Scientist: The target is holin, with the sequence MKKKLKHFFLETKTGKWIMKSLAVLNTLEGVIHLVVAGVGAWGLIDIQAYDIRAWTPVVENFIFGIFSILTGYALGSTGHHHG

The starting minibinder is DPMAGLGPGDRAFIPLRAFAREFAKYQLPMLKVQLAIMRQNLKELEEDGDADPEQEEKVRVTVKPLEGHIAFAEAVL

Here is the predicted structure of the unmutated complex.
Amino acid sequence: MKKKLKHFFLETKTGKWIMKSLAVLNTLEGVIHLVVAGVGAWGLIDIQAYDIRAWTPVVENFIFGIFSILTGYALGSTGHHHG
Amino acid sequence: DPMAGLGPGDRAFIPLRAFAREFAKYQLPMLKVQLAIMRQNLKELEEDGDADPEQEEKVRVTVKPLEGHIAFAEAVL
């Protein structure tokens, strides 16, 4: 019979802390990307720049922001249990 | 002045693109580590007959978004 393996990241106190820290980090990175996208969009609207190439960095930051927040939420959800 | 004739928004565009790409270069290895961790967690939960089904599902649904996040970062770089 194999020795029972401990679920380090899911069940140990240290592993749960690491997972929560990663979740916070990804969420923060996402917020930063969204702020950068918002500042860029504001500037483009202010000068009425509607060229697709000018808007590419705004879209890139927005998509990165959404992905990072989703990743942060997903990682944080794995550590939450009733009780 | 190479920035002559450019408004404040124009001057923001160059560093905006550089920021997204330089930040993605730092994010990508961390995302790959996180995907490996979540794949390991999922495998362990699937092999454990006593695993909480709710926790297993939560872990399972993280894999696809992480793969998408990595794929987008690789496409930008």

Colleague: Every structure and every effect on binding here is computed, not measured.

Scientist: In the first trial, is binding impaired by the binder substitutions L45M and Q55E?

Colleague: No, it's predicted to be preserved, and the starting design remains the baseline. In helix 1, methionine rests against target Leu10 as leucine does, a conservative hydrophobic exchange. In helix 2, position 55 trades a hydrogen bond to the backbone of target Thr78 for contact with target His80.

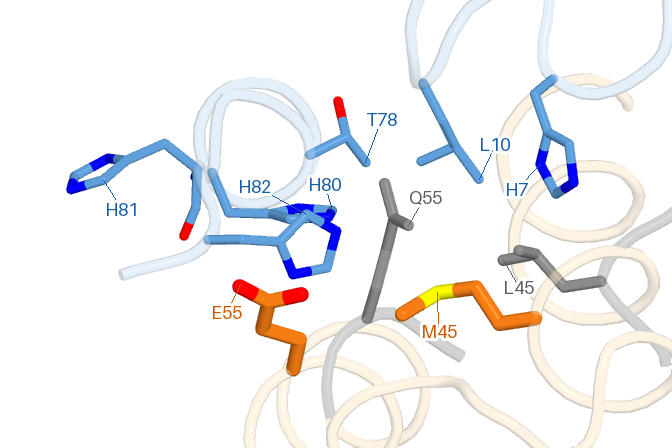
Q55E and L45M near target Leu10, Thr78 and His80, with old side chains gray, new ones orange and target residues blue. Throughout, dashed lines are the polar contacts of just the one model drawn; the text goes by what most predictions agree on, which may be fewer bonds.

Scientist: Is the Q27R and N41K variant predicted to strengthen or weaken binding?

Colleague: To weaken it. In helix 1, Gln27 hydrogen-bonds to target Glu29, His33 and Ser68, while Asn41 touches target Leu10. The variant cannot be placed reliably, so its contacts are unknown. Long, positively charged side chains may fit poorly at one or both sites.

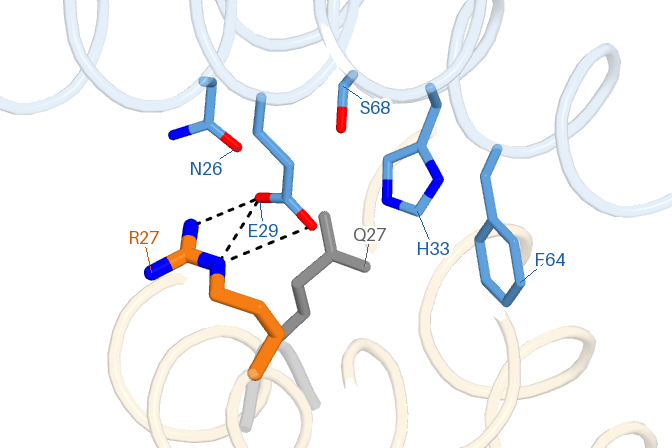
Q27R with target Asn26, Glu29, His33, Phe64 and Ser68.

Scientist: Could you help me understand how F13Y and F19Y affect recognition of the target?

Colleague: Predicted recognition looks essentially the same. Both helix 1 rings gain a hydroxyl. Position 13 keeps target Ala54 and exchanges Leu44 for Pro57, while position 19 stays against target Ile32 and Val36. Neither hydroxyl finds a hydrogen-bond partner on the target.

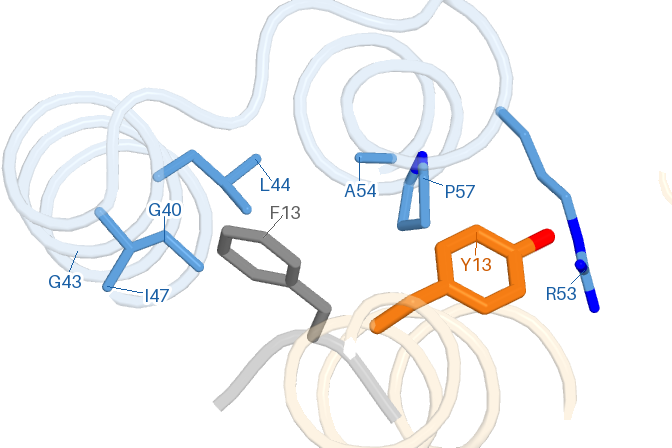
F13Y with target Leu44, Ala54 and Pro57.

Scientist: Evaluate L16F with E44L against the baseline.

Colleague: It probably matches the baseline. In helix 1, Leu16 lies against target Val36, Pro57 and Val58, whereas the bulkier phenylalanine finds no stable contact. Leu44 on the binder meets target His7 more fully than glutamate does, though binder Asp48 loses its hydrogen bond to that histidine. Gains and losses may cancel.

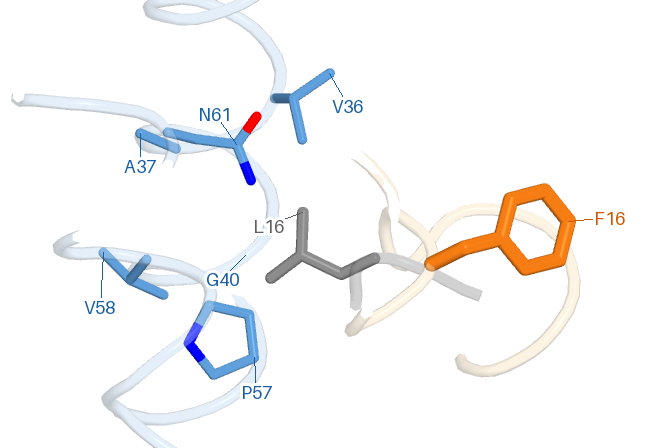
L16F with target Val36, Pro57 and Val58.

Scientist: Is binding preserved in the D10V variant?

Colleague: Preserved and greatly improved, the prediction says, so this becomes the baseline. Asp10, early in helix 1, has no lasting partner, but valine nestles against target Gly43, Leu44 and Ile47. That nonpolar patch probably suits a hydrophobic side chain better than a carboxylate, which is costly to remove from water. The binder also shifts, bringing its Phe13 onto target Val36, Gly40 and Val58.

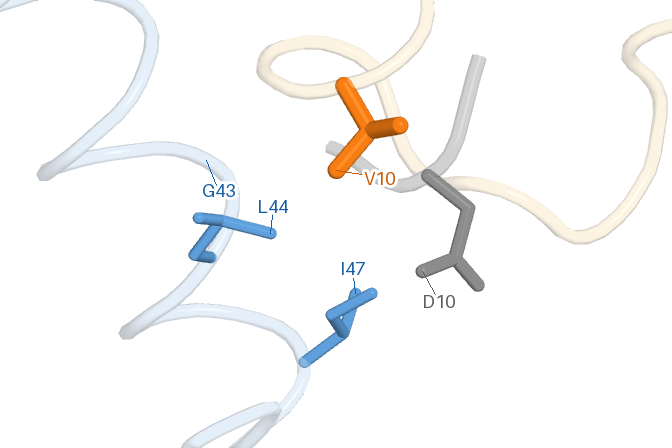
D10V with target Gly43, Leu44 and Ile47.

Scientist: Is binding impaired by L45M with G49E?

Colleague: Yes, predicted binding is severely impaired. Position 45 loses target Leu10, and loop position 49 has no steady partner before or after. Binder Gln34 also loses its hydrogen bond to target Asn26. Since L45M is tolerated in the earlier pairing, the loop may need glycine's flexibility, but this trial doesn't isolate that.

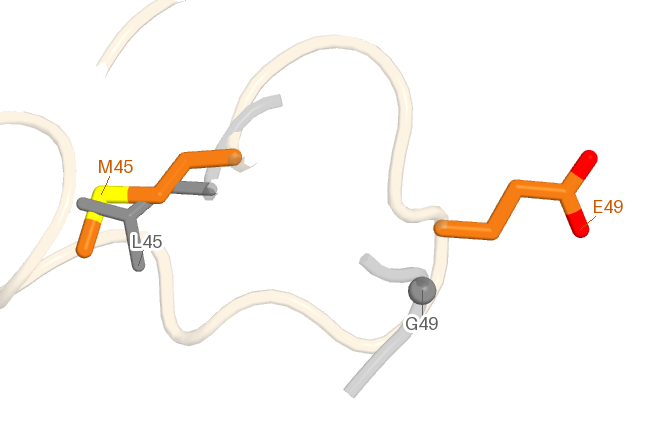
L45M and G49E, with the old binder laid onto the new pose and no target residue near enough to draw.

Scientist: Is R17N predicted to strengthen or weaken binding?

Colleague: Neither; predicted binding stays about the same. This helix 1 position gives up contact with target Pro57 for a hydrogen bond to target Asn61, and binder Arg21 gains a salt bridge with target Glu60. New polar pairs replace interactions with water, which may limit their benefit.

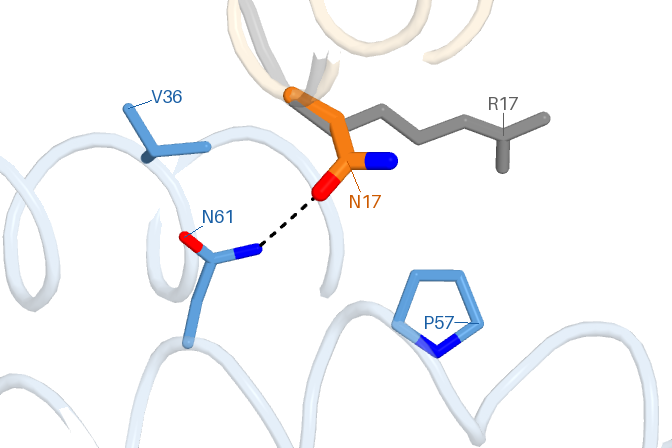
R17N with target Val36, Pro57 and Asn61.

Scientist: I wonder what A12G with F13S does to recognition.

Colleague: Predicted recognition suffers badly. In helix 1, Phe13 covers target Val36, Gly40, Pro57 and Val58, while serine reaches only target Ala54 and Pro57. Position 12 loses a faint touch on target Val39, and binder Val10 slides off target Gly43 and Ile47. Losing the ring while adding a helix-loosening glycine may unseat this end.

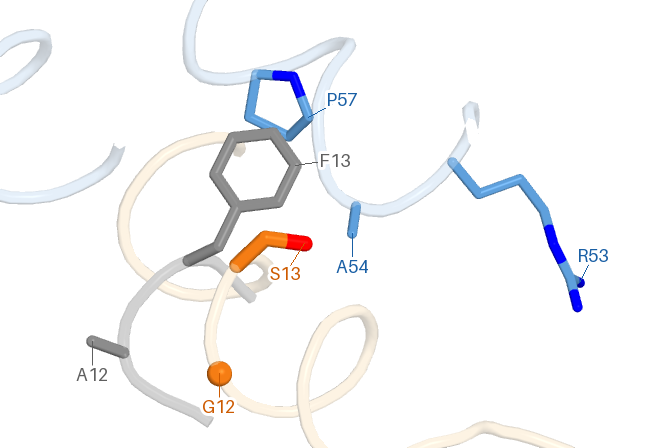
F13S and A12G near target Arg53, Ala54 and Pro57, with the old binder laid onto the new pose.

Scientist: How does Q27N with N41I compare with the baseline?

Colleague: It probably outperforms it, and both helix 1 substitutions are carried forward. Asn41 touches only target Leu10, whereas isoleucine also reaches target Leu5, Lys6 and Phe9, a largely hydrophobic cluster. The shorter Asn27 keeps hydrogen bonds to target Asn26 and Glu29 but loses Ser68. The added packing is a plausible cause, though neither substitution is tested alone.

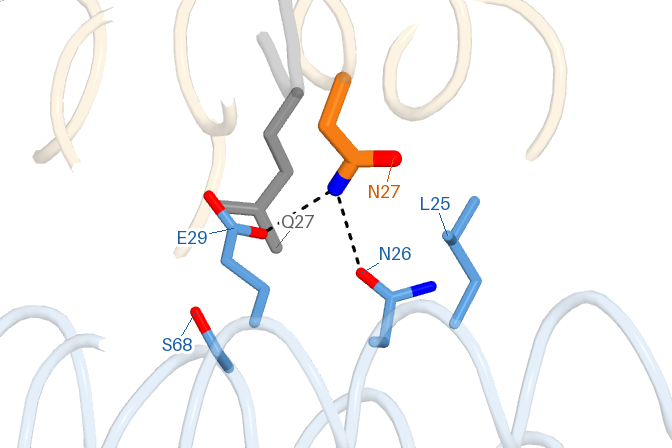
Q27N with target Leu25, Asn26, Glu29 and Ser68.

Scientist: Is binding preserved with L45E and T62Y?

Colleague: No, it's predicted to be reduced, even though Glu45 adds a salt bridge with target Lys6. In helix 2, Thr62 fits against target Ala74 and Leu75; tyrosine leaves them and hydrogen-bonds to the backbone of target Ser77. The ring may be too large for the spot threonine occupies.

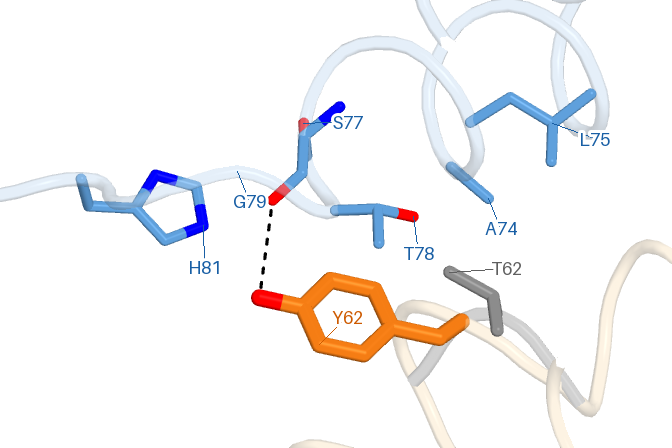
T62Y with target Ala74, Leu75 and Ser77.

Scientist: Is binding impaired by F13L with D48L?

Colleague: Yes, in the prediction it is. Leu13 keeps target Val36 and Gly40 but loses Pro57. In the binder's loop, Leu48 forfeits aspartate's salt bridge with target Lys6 and finds nothing in its place. Either loss could contribute.

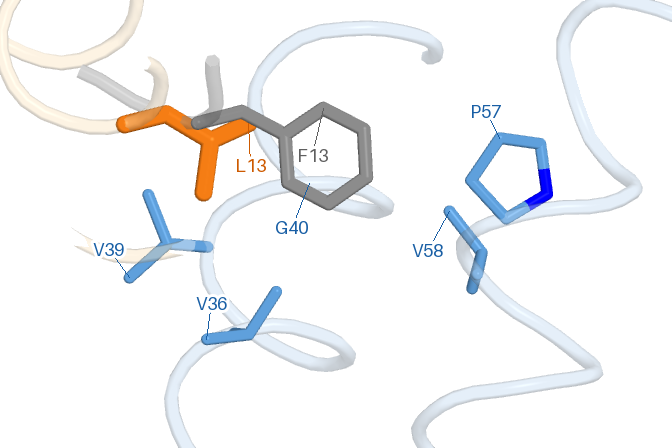
F13L with target Val36, Gly40 and Pro57.

Scientist: Should K64P with G68A strengthen or weaken binding?

Colleague: Neither; computed binding is about the same. Both sit in helix 2. Position 64 has no stable target contact either way, and alanine's methyl firms up a glancing contact with target Phe67. Proline usually strains a helix, but no net penalty shows here.

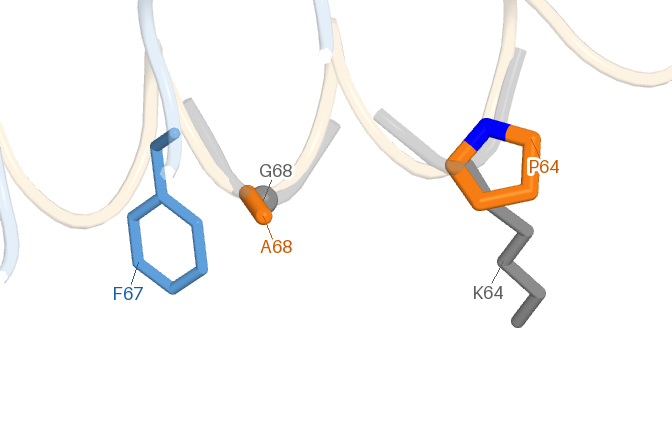
G68A and K64P with target Phe67.

Scientist: Help me understand the effect of R17N with N27S on recognition.

Colleague: Modelled recognition is essentially unchanged. Asn17 again swaps target Pro57 for a hydrogen bond to target Asn61. Ser27 loses the bond to target Asn26 but keeps the one to Glu29, suggesting that a small polar side chain can suffice there.

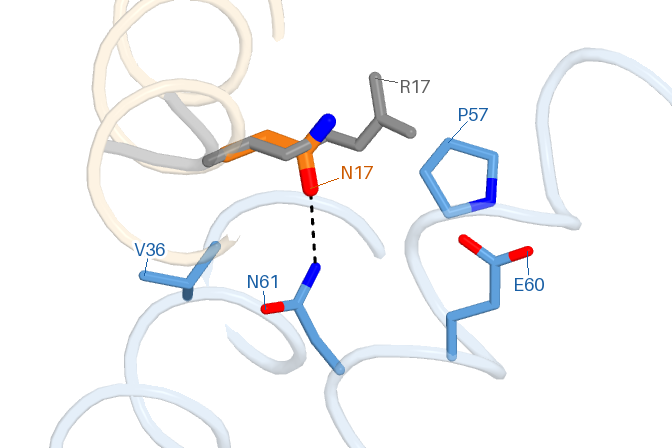
R17N with target Val36, Pro57, Glu60 and Asn61.

Scientist: Evaluate L16I against the baseline.

Colleague: It probably matches it. Leu16 now touches target Val39, and isoleucine adds target Val36. The two side chains have the same size and similar hydrophobicity, so this valine-lined surface seems to accept either.

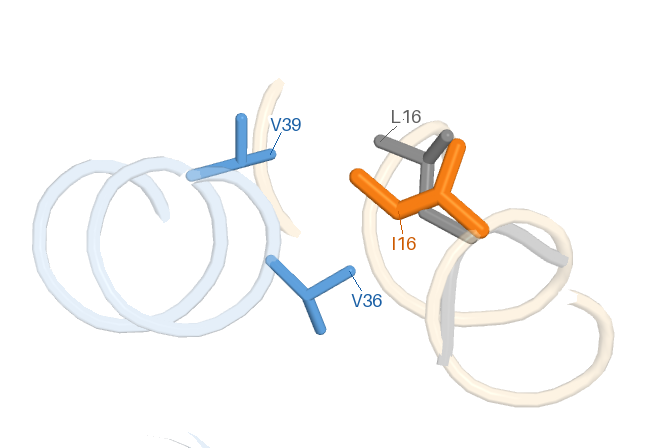
L16I with target Val36 and Val39.

Scientist: Is binding preserved in the D48Q and F72Y variant?

Colleague: No, it's predicted to fall sharply. Neutral Gln48 makes a hydrogen bond to target Lys6 in place of the salt bridge. In helix 2, Tyr72 keeps target Ile63, Phe64 and Phe67 but loses Glu60. The missing charge or a hydroxyl in nonpolar surroundings may be costly, though these modest contact changes don't fully explain so large a drop.

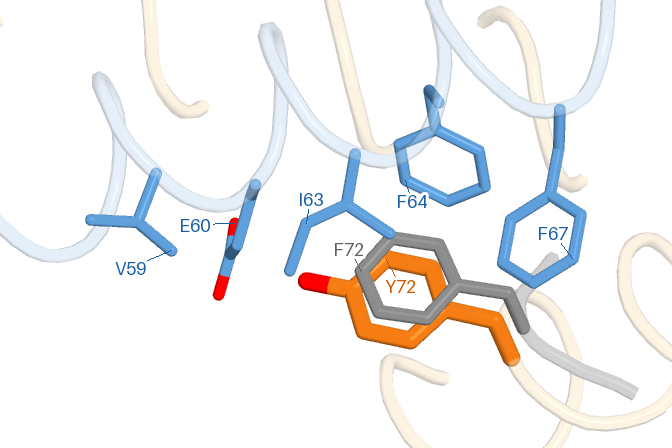
F72Y with target Glu60, Ile63, Phe64 and Phe67.

Scientist: Is binding impaired by G9Y with E54T?

Colleague: No, it's expected to be preserved. In helix 1, tyrosine lies against target Trp42 and Gly43, which glycine only grazes. In helix 2, threonine gives up Glu54's hydrogen bond and packing with target His82. One change may offset the other.

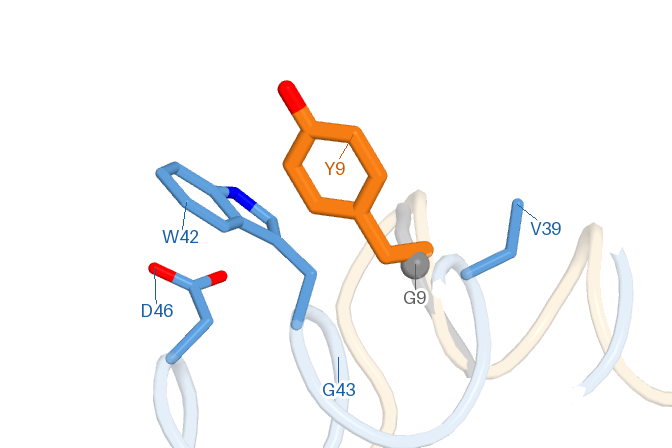
G9Y with target Val39, Trp42, Gly43 and Asp46.

Scientist: Is the F23L and P65V variant predicted to strengthen or weaken binding?

Colleague: To strengthen it, and it becomes the baseline. In helix 1, Leu23 keeps target Glu29 and Ile32 while releasing Leu25 and Leu28, and binder Leu16 and Ala20 settle onto target Val36. In helix 2, Val65 retains target Leu70 and lies against target Thr71, replacing a backbone hydrogen bond. A slimmer residue 23 may allow closer seating, or removing proline may steady the helix; the trial can't separate them.

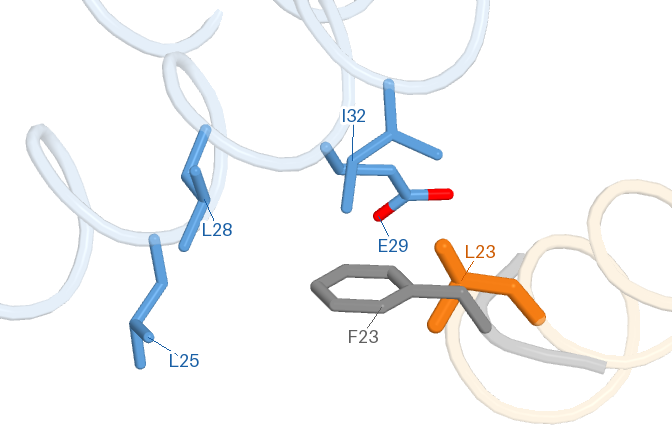
F23L with target Leu25, Leu28, Glu29 and Ile32.

Scientist: I wonder how N27Y with T62F affects recognition.

Colleague: Recognition is predicted to suffer. Tyr27 bonds to the backbone of target Asn26 but loses the hydrogen bond to target Glu29. Phe62 still touches target Ala74 and Leu75, yet lacks threonine's bond to the Ala74 backbone. Binder Gln34 and Gln55 lose hydrogen bonds too, suggesting that the added bulk disturbs the surrounding fit.

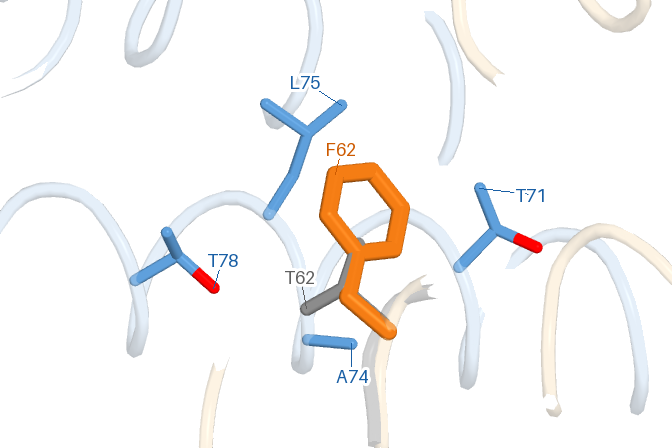
T62F with target Thr71, Ala74, Leu75 and Thr78.

Scientist: How does F13S alone compare with the baseline?

Colleague: It probably matches the baseline, which keeps Phe13. Serine only brushes target Val39 and Gly40, abandoning the ring's broad contact, while binder Val10 gains target Leu44. The contacts don't readily explain this tolerance. The earlier drop with A12G may therefore reflect the glycine, the combination or the different baseline.

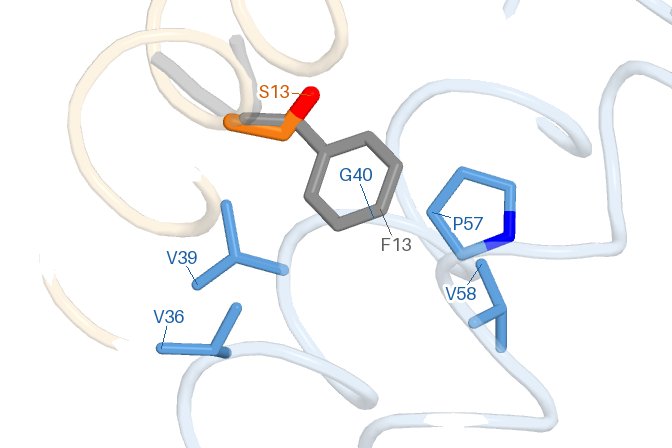
F13S with target Val36, Val39, Gly40, Pro57 and Val58.

Scientist: Which design ranks highest overall?

Colleague: The one carrying D10V, F23L, Q27N, N41I and P65V. It has a confidently modelled interface and is predicted to bind far better than the start.

Its sequence is DPMAGLGPGVRAFIPLRAFARELAKYNLPMLKVQLAIMRQILKELEEDGDADPEQEEKVRVTVKVLEGHIAFAEAVL

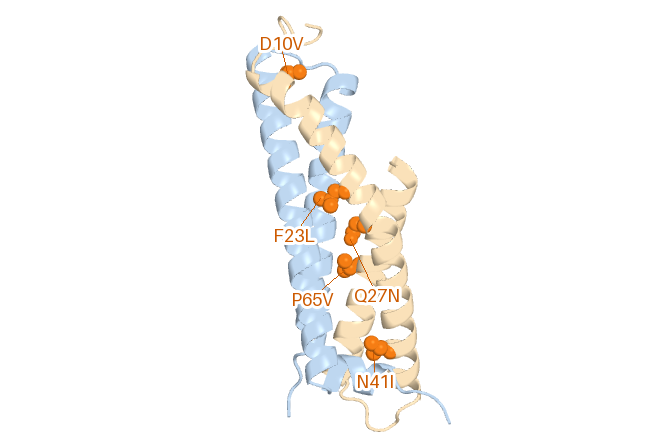
The final complex, with the target pale blue, the binder pale orange and side chains that differ from the start as orange spheres.

Scientist: What does this target want from a binder?

Colleague: The predictions favor hydrophobic contacts spread along both helices. The clearest case is valine at binder position 10, against target Gly43 and Ile47. Binder Ile41, facing target Leu5, Phe9 and Leu10, is supported as part of a pair, as are binder Leu23 and Val65. Binder Phe72 covers target Ile63, Phe64 and Phe67. Position 16 accepts leucine or isoleucine, and binder Phe13, despite its broad contact, is replaceable in the best design.

Among these, they favor compact polar residues: asparagine or serine at 27 for target Glu29, threonine at 62 for the backbone of target Ala74, and aspartate at 48 for target Lys6. Binder Gln34 and His69 add hydrogen bonds to target Asn26 and Thr71, respectively.

They disfavor variants with arginine or tyrosine at 27, lysine at 41, aromatic rings at 62, an uncharged residue at 48, tyrosine at 72, glycine at 12 or glutamate at 49. Each of those warnings comes from paired substitutions, so the individual blame remains an inference.